# Fitting a nanobody to the carrier domain of OpdA

The site on this target mixes greasy and charged chemistry in a small space. A methionine and leucines lie on a largely helical surface among arginines, lysines and acidic residues, so a binder has to cover nonpolar side chains while leaving the neighbouring charges either solvated or paired. The target is the carrier domain of the hybrid PKS-NRPS synthetase OpdA from Penicillium oxalicum, and the binder is a 121-residue nanobody (VHH). All structures and binding effects described here are computed predictions, and none has been measured.

Target sequence: PKLSLRQSELRILWEKVLPPTSHPLMAESDFFLEGGNSLRLLKLQHAIKESMGTSITTRELYEASTLQKMTMLVDLER

Starting nanobody: EVQLVESGGGLVQPGGSLRLSCAASGRTDGILVTGWFRQAPGKGRELVASISGDGSSTYYPDSVEGRFTISRDNAKRMVYLQMNSLRAEDTAVYYCAALARRRGGGMDLYWGQGTQVTVSS

Predicted structure:
């Protein structure tokens, strides 16, 4: 299962804020099941703004918490 | 709760055009983003266009920018992908997908069954 280019860019940001894992993050990986929490979600929000230029609410990130769902949301400028 | 049905795939010559359609039914009022993905043999699914539910925002990766256009007709609950200047590397199964808000919070991603696009001389 290969990630798209945009999913790979978002995965890199996830890896910066999540604890280390022994398995690769996949399109269906869930931020919270991979060790995310409220503080890490705020860090992710900032990383997305700085690296990808998109302002997304923490509510939206919380609701679209898998890598592929979050990527679809982030790709749109909002 | 959302059903998506793609149509419009087929065989086309390099340089040609095709228009894909995605018909949405069911509880479509919660759709936040609709996108077109493609999957070539041996590769993962790749987003090639997306559009917000109100049509105000779109996104295209560099590989298709300028050649593909996504649009929507909310009255008909249709999303379209206009593909121009097609190349052999555009050959793939194209899938419509919708990210929709779940009643009570959260979001679900729904997929169509796919439509084959083949670009060949």
């Amino acid at each position: 299962p290969k990630l798209s280019l945009r999913q790979s860019e978002l995965r890199i940001l996830w890896e910066k804020v999540l604890p280390p894992t022994s398995h690769p993050l996949m399109a269906e990986s869930d931020f919270f099941l991979e060790g995310g929490n409220s503080l890490r979600l705020l860090k992710l929000q900032h990383a997305i703004k700085e690296s990808m230029g998109t302002s997304i609410t923490t509510r939206e990130l919380y609701e679209a918490s898998t890598l592929q769902k979050m990527t679809m949301l982030v790709d749109l400028e909002r | 709760e959302v059903q998506l049905v793609e149509s419009g795939g087929g065989l086309v010559q390099p340089g040609g055009s095709l228009r894909l359609s995605c018909a949405a039914s069911g509880r479509t009022d919660g759709i936040l983003v609709t996108g077109w993905f493609r999957q070539a043999p041996g590769k993962g699914r790749e987003l090639v266009a997306s559009i917000s539910g109100d049509g105000s925002s779109t996104y295209y990766p560099d590989s298709v920018e300028g050649r593909f256009t996504i649009s929507r007709d909310n009255a008909k609950r249709m999303v379209y992908l206009q593909m121009n200047s097609l190349r052999a590397e555009d050959t793939a199964v194209y899938y419509c997908a919708a990210l929709a808000r779940r009643r009570g919070g959260g979001m679900d991603l729904y997929w169509g069954q796919g439509t084959q696009v083949t670009v060949s001389s």

Residues are numbered sequentially along each chain, not by an antibody numbering scheme.

In the starting model, the nanobody's Val33 (CDR1), Phe37 (framework), Leu99 and Leu109 (both CDR3) gather around target Met72. Also in CDR3, Met107 makes backbone hydrogen bonds to target Glu63 and Lys69, and Arg101 forms a salt bridge with Glu63. Binder Arg101 and Arg102 sit near like charges, target Arg59 and Lys69 respectively. In CDR2, Tyr59 lies against target Arg6 and Asp75 and hydrogen-bonds to the arginine.

Each candidate is made from the best design so far and compared with it. Mutations are always in the binder.

## Val33Ile/Leu109Glu

Carrying Val33Ile/Leu109Glu, the binder is predicted to attach much less firmly. Val33 normally rests on target Met72 and Leu76, and Leu109 on Gln68, Lys69 and Met72. The candidate has no reliable binding geometry, so its new contacts are unknown. Glutamate might pair with Lys69, but it also brings a charge up to the nonpolar methionine, while isoleucine adds bulk on the same patch. Either mutation could be responsible.

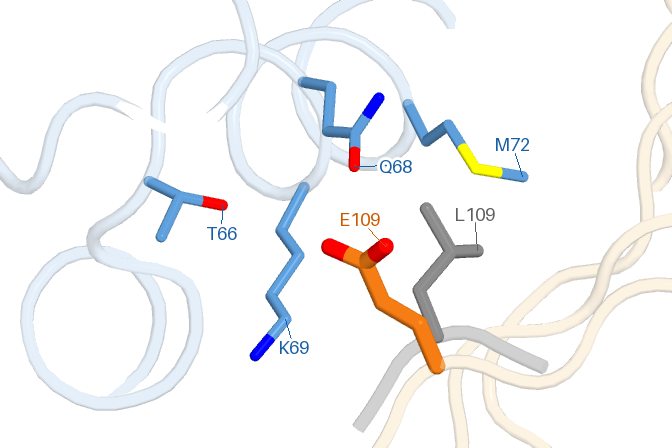
Leu109Glu laid onto the earlier design's pose near target Gln68, Lys69 and Met72, with the old side chain gray, the new one orange and target residues blue. In every panel, a dashed line is a polar contact in that particular model; the description keeps to bonds found in a majority of the models.

## Gly35Trp/Ser50Phe

Gly35Trp/Ser50Phe probably impairs predicted binding severely. Gly35 in CDR1 only grazes target Met72, and Ser50 in CDR2 only grazes Leu76. With aromatic rings at both positions, the complex cannot be placed with confidence. Light contact need not mean empty space, and one or both rings may simply have no room.

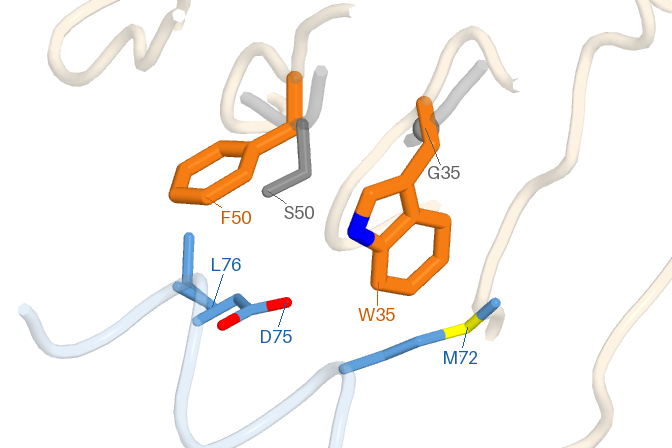
Gly35Trp/Ser50Phe with target Met72, Asp75 and Leu76.

## Leu109Thr

With Leu109Thr, the binder falls far behind the best design so far in predicted binding. Leucine's packing against target Gln68, Lys69 and Met72 gives way to an unresolved interface. This single mutation shows that position 109 is sensitive in its own right. Threonine is shorter and carries a hydroxyl, which may be a poor match for the methionine and the aliphatic stem of the lysine.

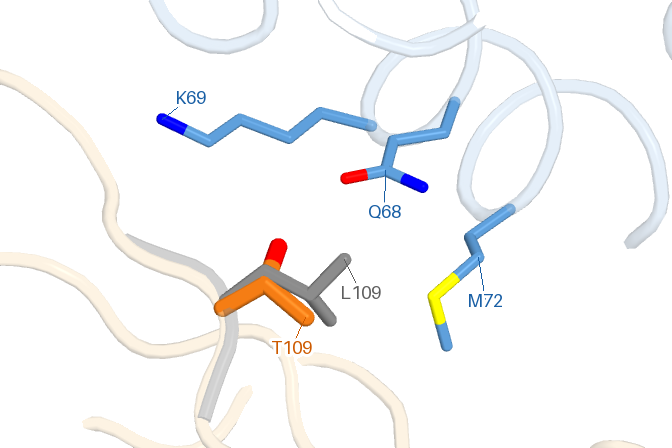
Leu109Thr superimposed on the earlier pose, beside target Gln68, Lys69 and Met72.

## Ser50Lys/Arg101Tyr

Ser50Lys/Arg101Tyr is flagged for a possible large loss of predicted affinity. No dependable pose emerges. Tyrosine at 101 would relieve the repulsion from target Arg59, but it cannot keep the salt bridge to Glu63. Lysine at 50 puts a long, charged side chain where serine just brushes the nonpolar target Leu76. Both are plausible costs, and this pair cannot separate them.

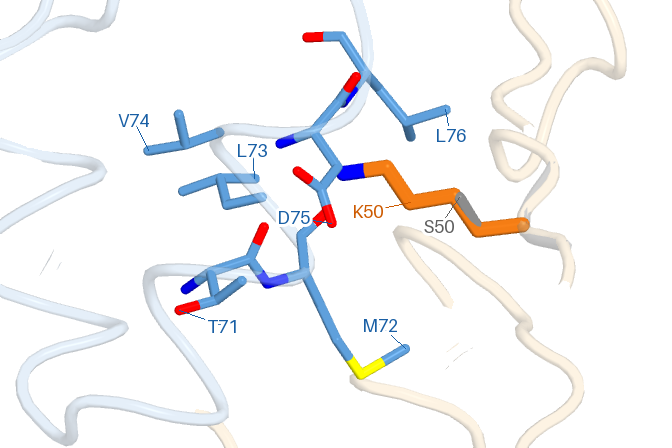
Ser50Lys placed on the earlier pose, with the target stretch from Thr71 to Leu76.

## Leu99Trp/Met107Thr

The binder is expected to hold the target much more weakly with Leu99Trp/Met107Thr. Before the change, Leu99 lies against target Lys69 and Met72, and Met107 against Glu63 and Ala64. Afterwards, the model offers no trustworthy arrangement. Tryptophan may overfill the leucine's space, and the β-branched threonine may lose packing or disturb the hydrogen-bonded backbone at 107.

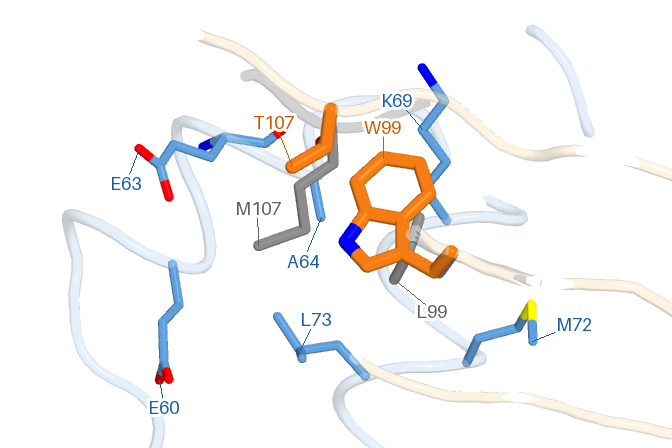
Leu99Trp/Met107Thr overlaid on the earlier pose, with target Glu63, Ala64, Lys69 and Met72 among the residues drawn.

## Thr58Ile/Leu99Met

Thr58Ile/Leu99Met is predicted to weaken binding. Methionine at 99 keeps the contacts with target Lys69 and Met72 and also reaches Leu73. In CDR2, the faint contact between Thr58 and target Leu76 does not persist with isoleucine. Touching more of the target does not make this a better candidate, though the cost could come from either position.

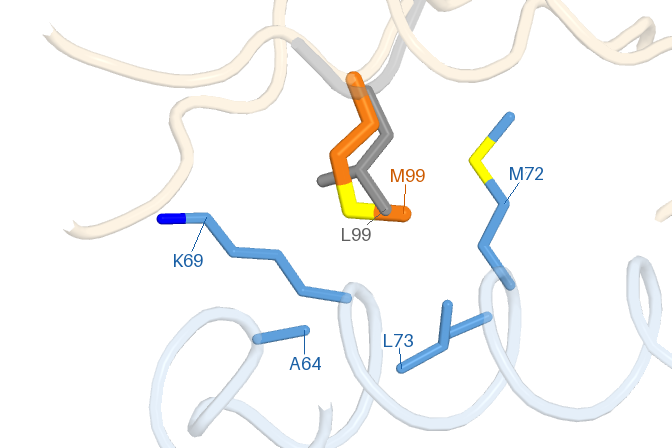
Leu99Met with target Ala64, Lys69, Met72 and Leu73.

## Met107Pro

In the computed comparison, Met107Pro leaves the binder far below the best design so far. Met107 packs against target Glu63 and Ala64 and uses its backbone to bond with Glu63 and Lys69, whereas the proline candidate finds no convincing pose. Proline lacks an amide hydrogen and restricts the main chain, so it may undo that backbone pairing. The loss of methionine's side chain could matter too, as it could with threonine.

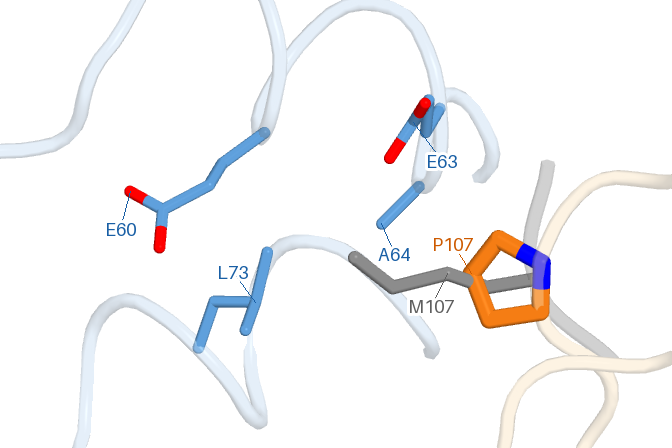
Met107Pro with target Glu60, Glu63, Ala64 and Leu73.

## Thr58Gly

The prediction flags Thr58Gly as a possible affinity loss. Like isoleucine, glycine makes no lasting contact with the target, where threonine lightly touches Leu76. So marginal a contact explains little. Since candidates with a larger and a smaller residue here both fare worse, threonine may help maintain the local shape of CDR2.

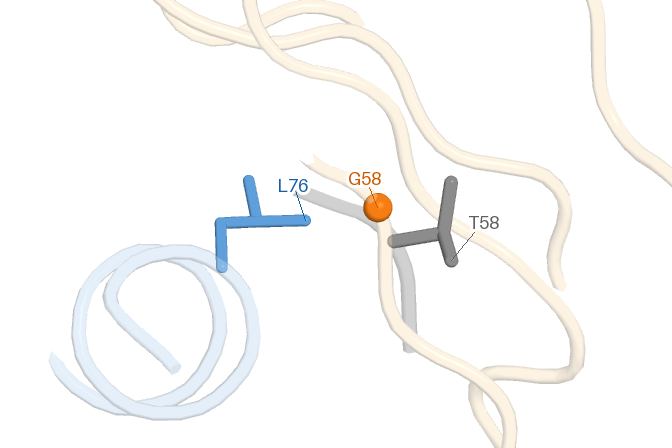
Thr58Gly near target Leu76.

## Leu99Tyr/Met107Leu

Carrying Leu99Tyr/Met107Leu, the binder is modelled to grip far less firmly. The contacts of Leu99 with target Lys69 and Met72, and of Met107 with Glu63 and Ala64, are replaced by an uncertain placement. This resembles Leu99Trp/Met107Thr, in which an aromatic ring at 99 also accompanies a branched residue at 107. Crowding is a reasonable guess, but neither pair reveals which position suffers.

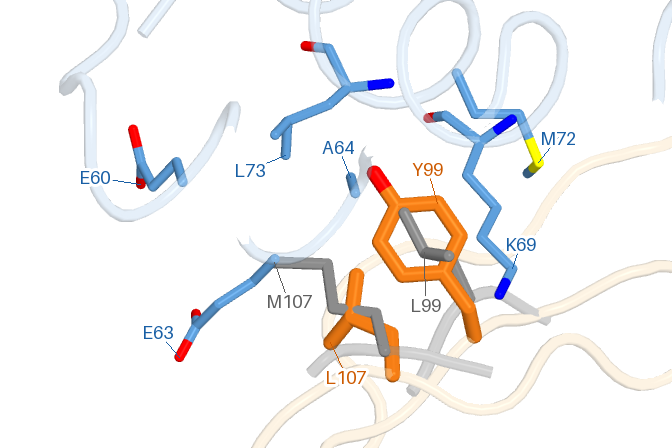
Leu99Tyr/Met107Leu set on the earlier pose, with target residues including Glu63, Ala64, Lys69 and Met72.

## Ser52Arg

Ser52Arg probably impairs binding, according to the model. Serine at this CDR2 position hardly meets target Leu76. Arginine packs against it and forms a salt bridge with Glu77, and binder Ser57 gains a hydrogen bond to the Leu76 backbone. These contacts look favorable and do not explain the loss. The cost of desolvating or accommodating arginine here may outweigh them.

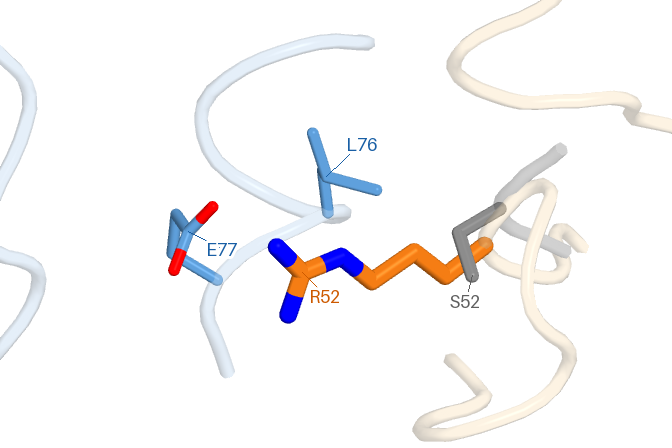
Ser52Arg with target Leu76 and Glu77.

## Leu109Gly

With Leu109Gly, the binder's predicted performance about matches the best design so far. Glycine gives up the packing on target Gln68 and Lys69, keeping only a trace of contact with Met72, and the nanobody shifts. Binder Phe37 moves from Met72 to Asp75 and Leu76, and Ser50 hydrogen-bonds to the Leu76 backbone. Meanwhile Val33 loses Met72 and Tyr59 loses Asp75.

The new arrangement appears to compensate for the missing leucine, which does not happen in the threonine candidate. With no gain, the starting design stays in place.

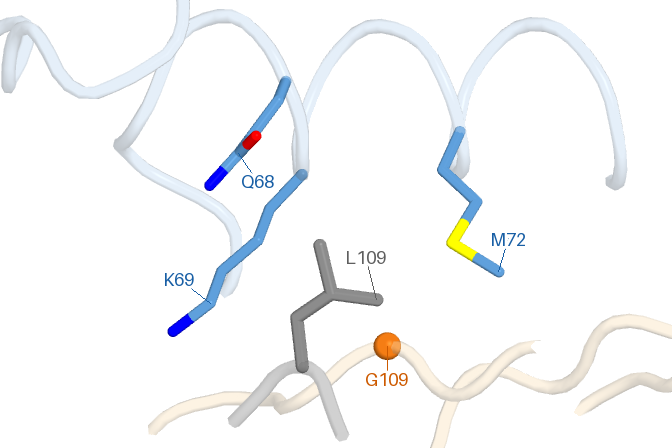
Leu109Gly with target Gln68, Lys69 and Met72.

## Ser57Lys

Ser57Lys is flagged for a large gain in predicted affinity. Serine at this CDR2 position only skims target Leu76, while lysine lies along Glu77 and forms a salt bridge with it. The likely benefit is that its aliphatic stem supplies packing while its amine meets an acid at the rim of the nonpolar patch. Arginine at 52 reaches the same glutamate and fares worse, so the position and shape of the cation seem to matter. Ser57Lys is carried forward in the new best design so far.

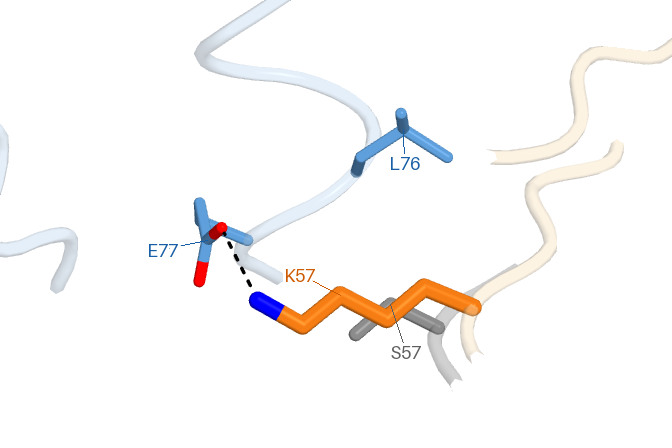
Ser57Lys with target Leu76 and Glu77.

## Leu109Asp

Carrying Leu109Asp, the binder is expected to attach far more weakly. The leucine's contacts with target Gln68, Lys69 and Met72 again give way to a complex with no credible pose, even with Lys57 present. The nearby target lysine evidently does not make an acid welcome. Together with the threonine and glutamate candidates, this suggests that a polar group is costly in this spot.

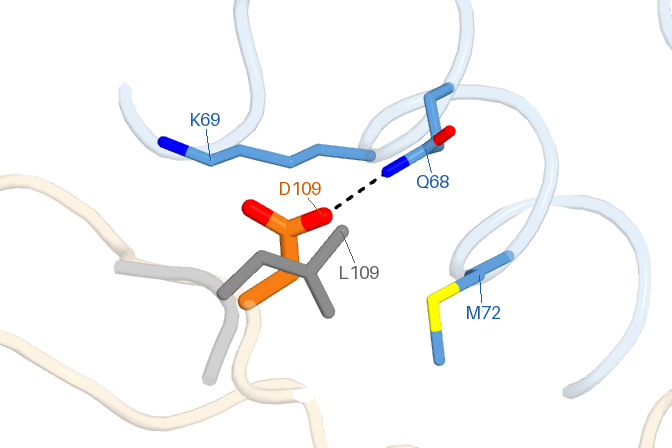
Leu109Asp with target Gln68, Lys69 and Met72.

## Leu99Pro/Gly105Tyr

Leu99Pro/Gly105Tyr is predicted to damage binding badly. In the best design so far, Leu99 packs against target Lys69, Met72 and Leu73, and Gly105 just touches Glu63. The candidate's position on the target cannot be pinned down. Both mutations may reshape CDR3, since proline constrains the backbone and tyrosine cannot adopt every conformation open to glycine.

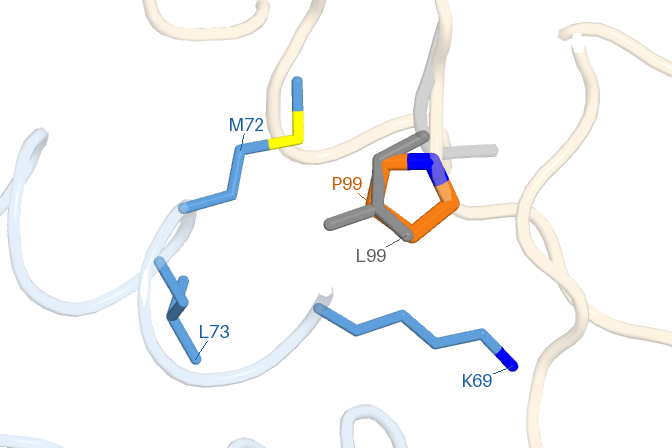
Leu99Pro with target Lys69, Met72 and Leu73.

## Ile51Asp/Asp108Ile

With Ile51Asp/Asp108Ile, the binder outperforms the best design so far in the prediction. Position 51 in CDR2 remains at the fringe of target Leu76, and position 108 in CDR3 at the fringe of Lys69. The visible change is elsewhere, as binder Tyr59 now packs against target Arg78. The mutated residues' own contacts do not account for the gain, which may reflect an adjustment of the loops. Neither mutation can be credited alone, and both are kept.

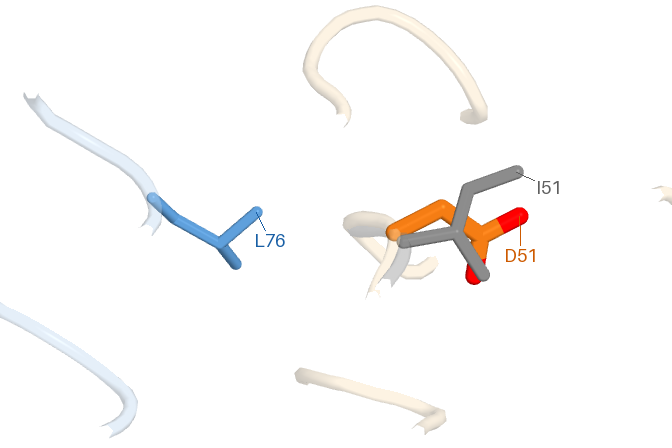
Ile51Asp near target Leu76.

## Leu109Phe

Leu109Phe raises a flag for a possible loss of predicted affinity. Phenylalanine packs against the same target residues as leucine: Gln68, Lys69 and Met72. The decline is milder than with the polar replacements, which fits a preference for nonpolar contact in this pose. The rigid ring presumably fits less comfortably than leucine, which stays.

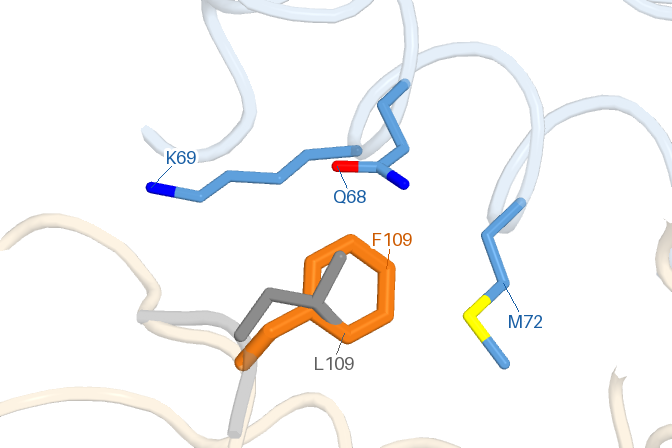
Leu109Phe with target Gln68, Lys69 and Met72.

## Leu32Val

Carrying Leu32Val, the binder is predicted to attach more firmly. Leucine at this CDR1 position has no consistent target contact, while valine lightly touches target Leu73. That is too little to explain the gain with confidence. The smaller, β-branched residue may help CDR1 settle against the nonpolar patch. The mutation is kept.

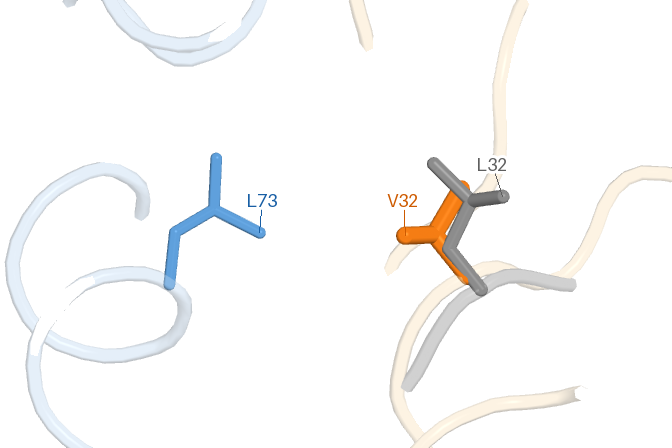
Leu32Val near target Leu73.

## The resulting design

The best design overall carries Leu32Val/Ile51Asp/Ser57Lys/Asp108Ile. Its predicted binding is far better than that of the starting nanobody, and its interface is modelled with confidence.

Final sequence: EVQLVESGGGLVQPGGSLRLSCAASGRTDGIVVTGWFRQAPGKGRELVASDSGDGSKTYYPDSVEGRFTISRDNAKRMVYLQMNSLRAEDTAVYYCAALARRRGGGMILYWGQGTQVTVSS

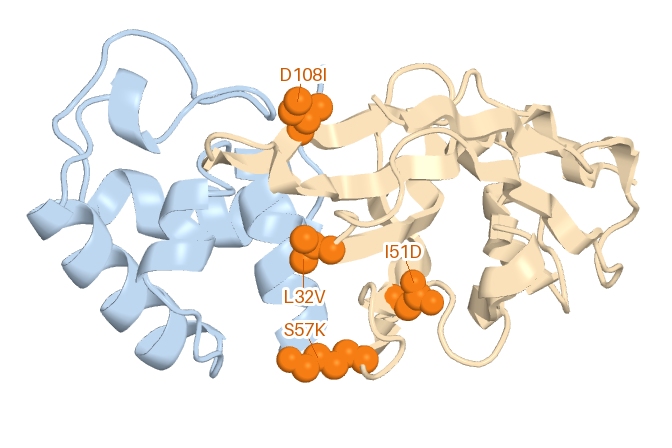
The whole final complex, with the target pale blue, the binder pale orange and the side chains that differ from the start shown as orange spheres.

## What this target wants from a binder

The predictions favor a nonpolar cover over target Met72, Leu73 and Leu76, supplied by binder Val33, Phe37, Leu99 and Leu109. At 109, leucine does best in this pose, and glycine matches it only with a shifted interface. Leucine is also the safest choice at 99, although every replacement there comes with a second mutation. Framework Leu47 and Trp111 extend the contact to target Asp75 and Gln68.

Around that center, the models favor well-placed polar partners. Lys57, the clearest single gain, packs against target Leu76 and Glu77 and pairs with the glutamate. Tyr59 lies across Asp75, Leu76 and Arg78, hydrogen-bonding to the arginine. In CDR3, Met107 keeps its backbone bonds to Glu63 and Lys69, and Arg101 keeps its salt bridge to Glu63 despite the nearby Arg59. Val32, Thr58 and the Asp51/Ile108 pair are also favored, for reasons their contacts leave unclear.

The predictions argue against polar or acidic residues at 109, proline at 107 and arginine at 52, and less strongly against phenylalanine at 109. Bulky residues at 35, 50 and 99 are suspect, on the evidence of paired mutations only. An added salt bridge or extra packing is not enough on this surface, and the favored changes leave the residues around target Met72 in place while improving the rim.